The starting design was a nanobody (VHH) modelled against sirohydrochlorin chelatase from Leptothrix ochracea, lying along one target helix while CDR3 reached across to a strand and a second helix. Nothing was measured in the lab: the structures were predicted, and each outcome was called from those predictions.

Target: MHGILLFAHGARNPAWANPFHAIAAHMRRCAPAQPVTLAFLELMTPNLADAARELIDAGCQKITVVPLFLGAGGHILNDLPVLVNDLRALYPTIQIEATPAIGQTEAIIHALAETALTLVNTATQPQP

Starting nanobody: EVQLVESGGGLVQPGGSLRLSCTASGMISSKIDMGWYRQAPGNQRELAATIYSNGWTFYADSVKGRFTISRDKNTVYLQMNSLKPEDTAVYYCHLDDLRSRVRAIVYWGQGTQVTVSS

Computed backbone of the complex, before any changes:
Amino acid sequence: MHGILLFAHGARNPAWANPFHAIAAHMRRCAPAQPVTLAFLELMTPNLADAARELIDAGCQKITVVPLFLGAGGHILNDLPVLVNDLRALYPTIQIEATPAIGQTEAIIHALAETALTLVNTATQPQP
Amino acid sequence: EVQLVESGGGLVQPGGSLRLSCTASGMISSKIDMGWYRQAPGNQRELAATIYSNGWTFYADSVKGRFTISRDKNTVYLQMNSLKPEDTAVYYCHLDDLRSRVRAIVYWGQGTQVTVSS
């Protein structure tokens, strides 16, 4: 079984996580056989290790970490590789991989650009 | 097993209003999300609105400002105002049972037809 582990930064305000929960929920509605969980780097639970344990306890033998970040700097470049290696050490029989940050994909870059243009046009909608 | 029963669909003129309701019955956990997807002929099912267990609401851009989702316990409502012909679709209620972070169960209703035509 292949689990998907969505990984986000976290924040003190619980509402910060609302769109990330919406992403996970949409994935579950579209792919109901696919285990999907959400984890946070800091300030919110679960952390990456706890979320990985939940997927493993549910029977996953493969886990793919998908970082829900726009940029690939700072925390993603420095922290995520260490966290993934720590998980591999804890679970040597589980295949654990990470993708590039989702914001580095062509699809997301295009969606952000198109959405930004739409929001500007909606706010300045022409009058007849 | 969980069953979802939608009601409130029908035929309405452009600019009109409809209110959909969906009631869940069966063994449901205390943490649920509920909402509505819609499917026009020849299209894929798409999100219209969801209300999350923490009260947060999310709307598709195409309905934002015209539709309002609300929930009372295990019943979700969709108030649809300023209806347009492009809102014509079968509207499906969904319930996500969040009893675990990794084993959420998604239930779907049978659908109710909404037709907006002059």

Numbering is sequential along each chain, not Kabat or IMGT. Target R29, on the first helix, was surrounded by binder Y37, H94, D96 and V106, with Y37 also contacting target H26. In CDR2, Y52, N54 and W56 covered target N18 and A22. In CDR3, R101 and V102 reached the patch around target T37 and E54. Every edit was made on the binder, using the best design so far as the template.

The first design was R103→M + V106→I, both in CDR3. R103 had only grazed target A58, and V106 rested against target R29. The pair ranked better and became the template. M103 packed against target A33 and P35, I106 stayed on R29, and binder V102 gained a backbone-to-backbone hydrogen bond with target V36. Methionine plausibly suited that nonpolar patch better than arginine, though neither edit was tested alone.

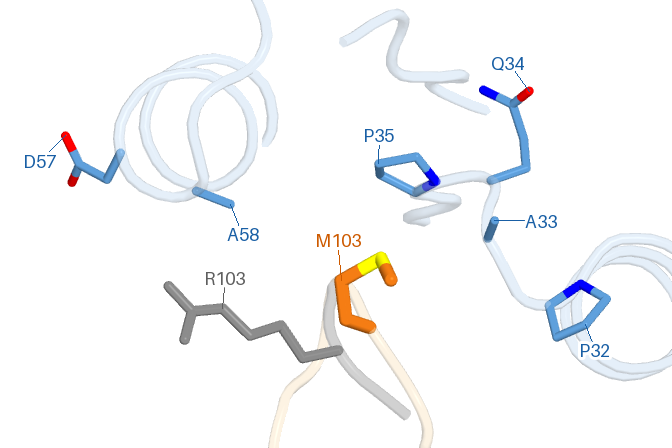
R103→M near target A33, P35 and A58, with the old side chain gray, the new one orange and the target residues blue. Each close-up shows one of several predicted models, with close polar atoms joined by dashes; the text goes by what most predictions agree on, which may be fewer bonds.

D33→Q + H94→P changed a CDR1 residue with no steady target contact and a histidine lying against target R29. It ranked far worse, and the binder could not be placed with confidence. Proline lacks a backbone NH and may have distorted the strand leading into CDR3.

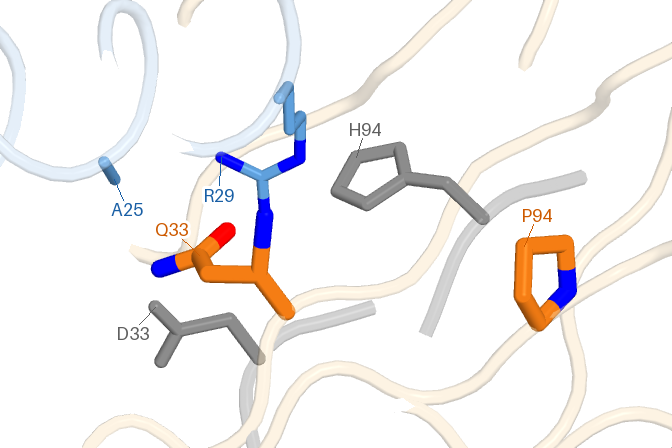
D33→Q + H94→P, with target A25 and R29.

Next came R101→N + I106→T. R101 had a salt bridge to target E54, packing against P46 and a backbone hydrogen bond with R28, while I106 leaned on target R29. This was predicted to impair binding. N101 hydrogen-bonded to and packed against E54 and made a backbone hydrogen bond with target T37, but T106 hardly reached R29. The lost charge pair, the thinner packing or both could have been responsible.

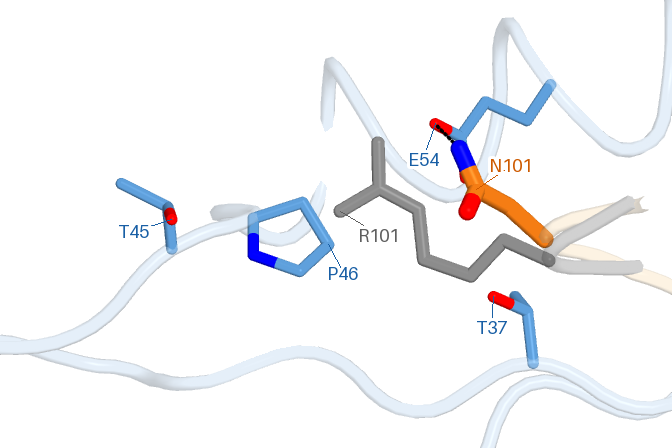
R101→N, with target T37, P46 and E54.

D96→I + R101→L replaced the binder's salt-bridge partners for target R29 and E54, respectively. The design ranked far below the template and had no reliable pose. Hydrocarbon side chains cannot pair with those charges, which was the likely problem.

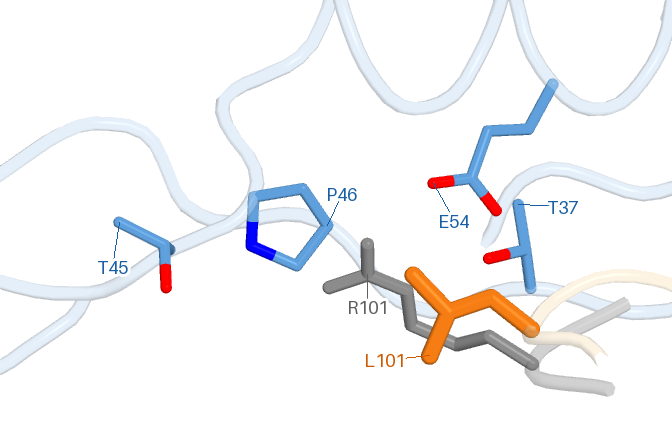
R101→L beside target P46 and E54.

In W56→Y + R101→Y, tyrosines took over from the tryptophan covering target N18 and A22 and the arginine paired with target E54. Predicted binding fell sharply, and no dependable complex emerged. A smaller ring at 56 may have covered less of the helix, while tyrosine at 101 offered no positive charge.

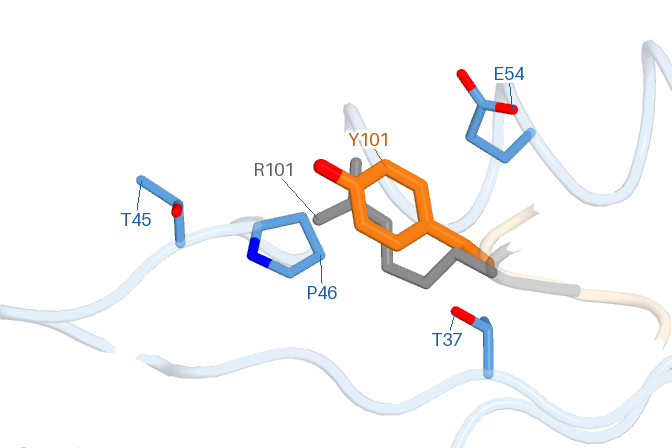
R101→Y near target T37, P46 and E54.

V102→T + A104→E altered the valine nestled against target T37, E54 and L55, along with an alanine that brushed target R28. It ranked much worse, leaving the pose uncertain. Threonine is close to valine in shape but may have put a hydroxyl where a methyl was favored; glutamate could also have been too large at 104.

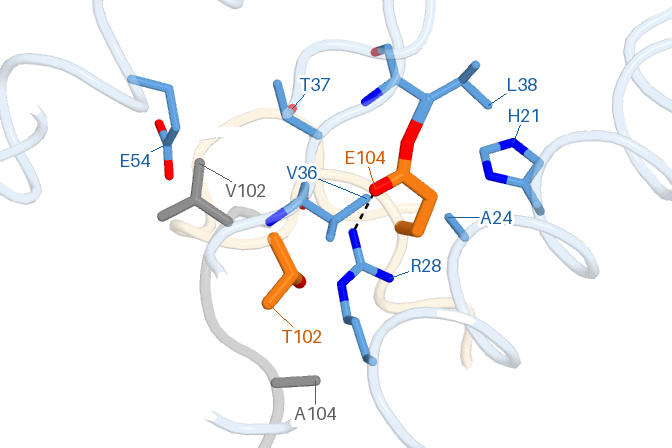
V102→T + A104→E, with target R28, V36, T37 and E54.

Y52→N + V102→R exchanged the ring lying on target A22 and that same valine. The prediction was a large loss of binding, with no trustworthy placement. Asparagine offers little packing surface, and arginine may not have fitted the valine's niche, despite target E54 nearby.

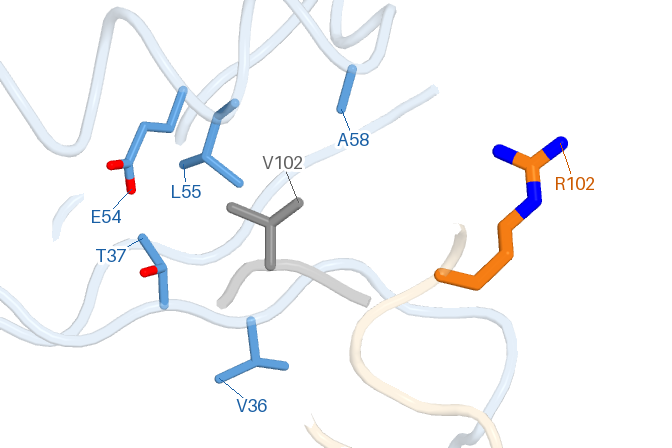
V102→R laid onto the template's pose, with target T37, E54 and L55.

With M103→Y + I106→D, the contacts involved were methionine's with target A33 and P35 and isoleucine's with target R29. This ranked far worse and gave no clear binding mode. Aspartate might seem a natural partner for arginine, but position 106 probably served as nonpolar packing. A rigid ring at 103 may have added to the cost.

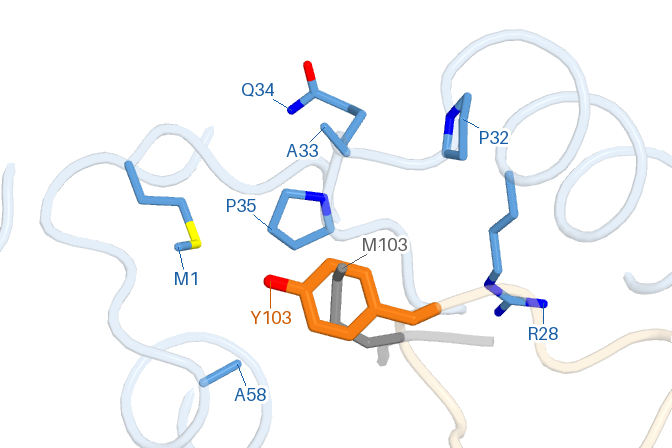
M103→Y near target P32, A33 and P35.

M103→L + A104→E again replaced the methionine on target A33 and P35, this time with the alanine at the edge of target R28. Binding was predicted to suffer badly, and the pose was unresolved. Both designs containing E104 had fared poorly, casting suspicion on it without clearing its partner edits.

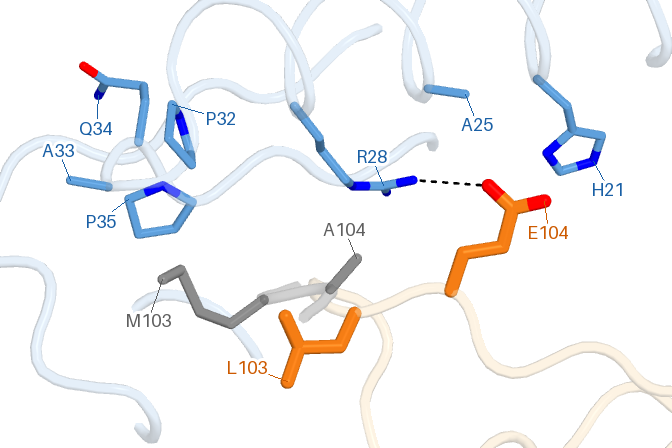
M103→L + A104→E, with target R28, A33 and P35.

D96→T + V102→I swapped the aspartate paired with target R29 and the valine against target T37, E54 and L55. It ranked far behind the template, without a credible pose. Threonine could not keep the salt bridge, so the result did not show whether position 102 had room for an extra carbon.

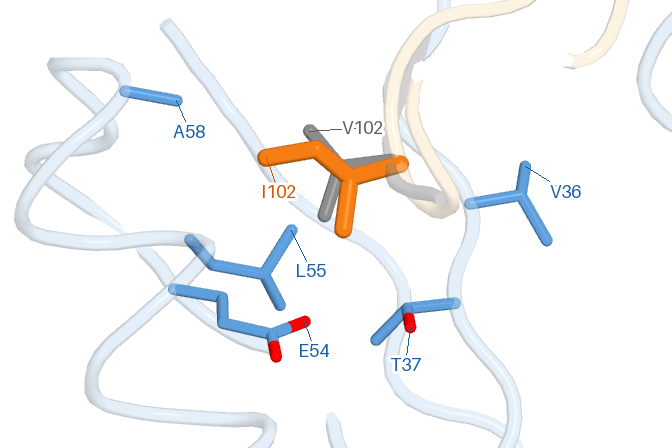
V102→I among target T37, E54 and L55.

D33→L + I106→L put leucines at a position with no lasting target contact and at one touching target R29. The pair was predicted to impair binding severely, and no firm pose was found. The contacts did not explain so large a drop.

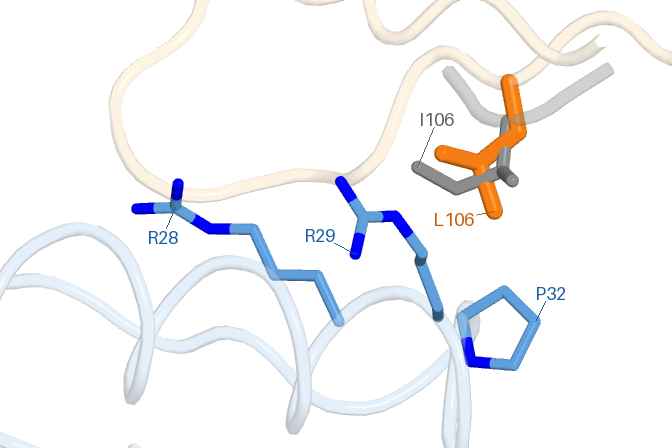
I106→L beside target R28, R29 and P32.

Y52→N + R101→D changed the tyrosine on target A22 and the arginine bridging to target E54. The ranking was much worse and the docking uncertain. Aspartate would be expected to repel E54, on top of any packing lost at A22.

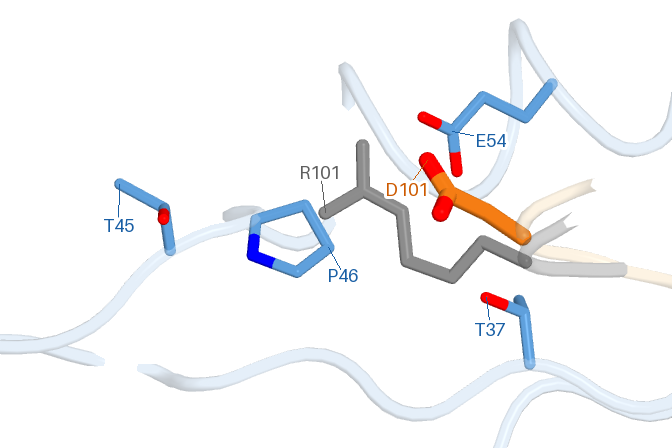
R101→D, with target T37, P46 and E54.

T50→R + I106→V involved two neighbors of target R29: T50 just touched it, and I106 packed against it. This design ranked far worse and could not be positioned reliably. Valine at 106 had supported a pose in the starting design, so the likelier cause was a bulky positive residue at 50, next to the target's arginine.

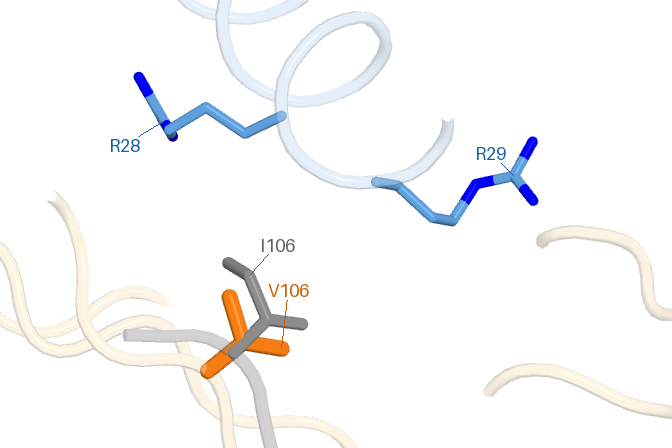
I106→V, with target R28 and R29.

D97→E + R99→L changed two CDR3 residues, neither in steady contact with the target. It ranked better, and both edits were carried into the template. E97 and L99 made no steady contact either, and the backbone hydrogen bond between binder V102 and target V36 disappeared. The contacts did not account for the gain; an effect on loop shape was one possibility.

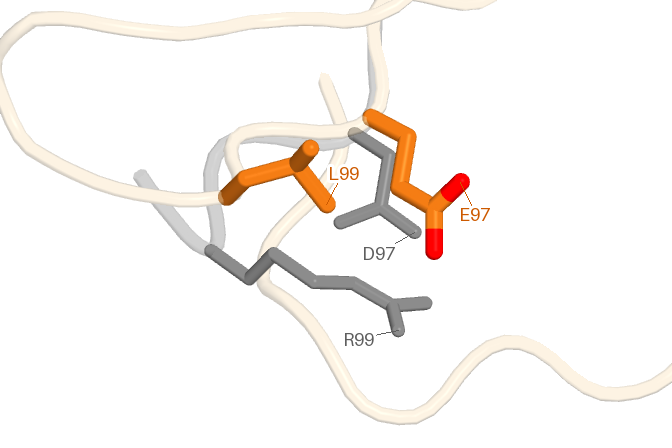
D97→E + R99→L, with no target residue close enough to draw.

On that template, W56→H + R101→S replaced the tryptophan over target N18 and A22 and the arginine contacting target T37, P46 and E54. Predicted binding was far weaker. H56 packed against and hydrogen-bonded to N18 but left A22, which binder F58 now touched, and binder N54 lost its hydrogen bond to N18. S101 made a hydrogen bond to E54 and a backbone one with target R28. These contacts apparently could not make up for the large ring and the salt bridge.

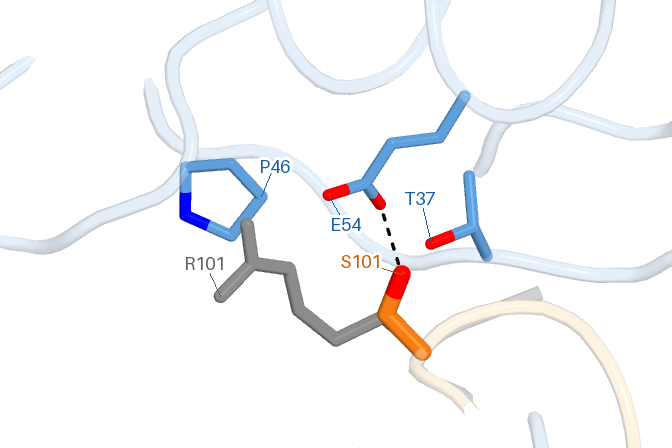
R101→S near target T37, P46 and E54.

The best design overall was therefore D97→E + R99→L + R103→M + V106→I. It ranked far better than the start, with a moderately confident predicted interface.

Final nanobody: EVQLVESGGGLVQPGGSLRLSCTASGMISSKIDMGWYRQAPGNQRELAATIYSNGWTFYADSVKGRFTISRDKNTVYLQMNSLKPEDTAVYYCHLDELLSRVMAIIYWGQGTQVTVSS

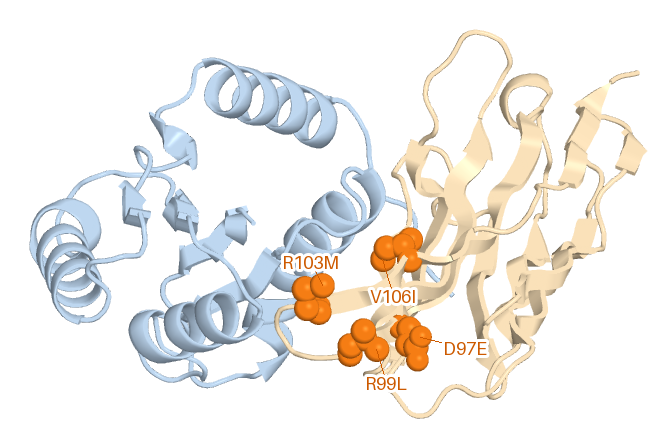
The final complex, with the target pale blue, the binder pale orange and side chains that differ from the start as orange spheres.

Against this target, the predictions favored enclosing R29 with binder Y37, H94, an acidic D96 and a nonpolar I106, and covering target N18 and A22 with aromatic Y52 and W56 plus a hydrogen bond from N54. Further along, they favored a positive R101 for target E54, a compact hydrophobic V102 against target T37 and L55, and a flexible nonpolar M103 on target P35. Because the edits came in pairs, these individual preferences are inferences.

Every design that replaced binder D96, R101 or V102 ranked lower, even when new hydrogen bonds appeared. The predictions also argued against smaller residues at 52 or 56, proline at 94, arginine at 50, and acids at 104 or 106. The predicted gains came with the central contacts kept and the surrounding CDR3 positions edited.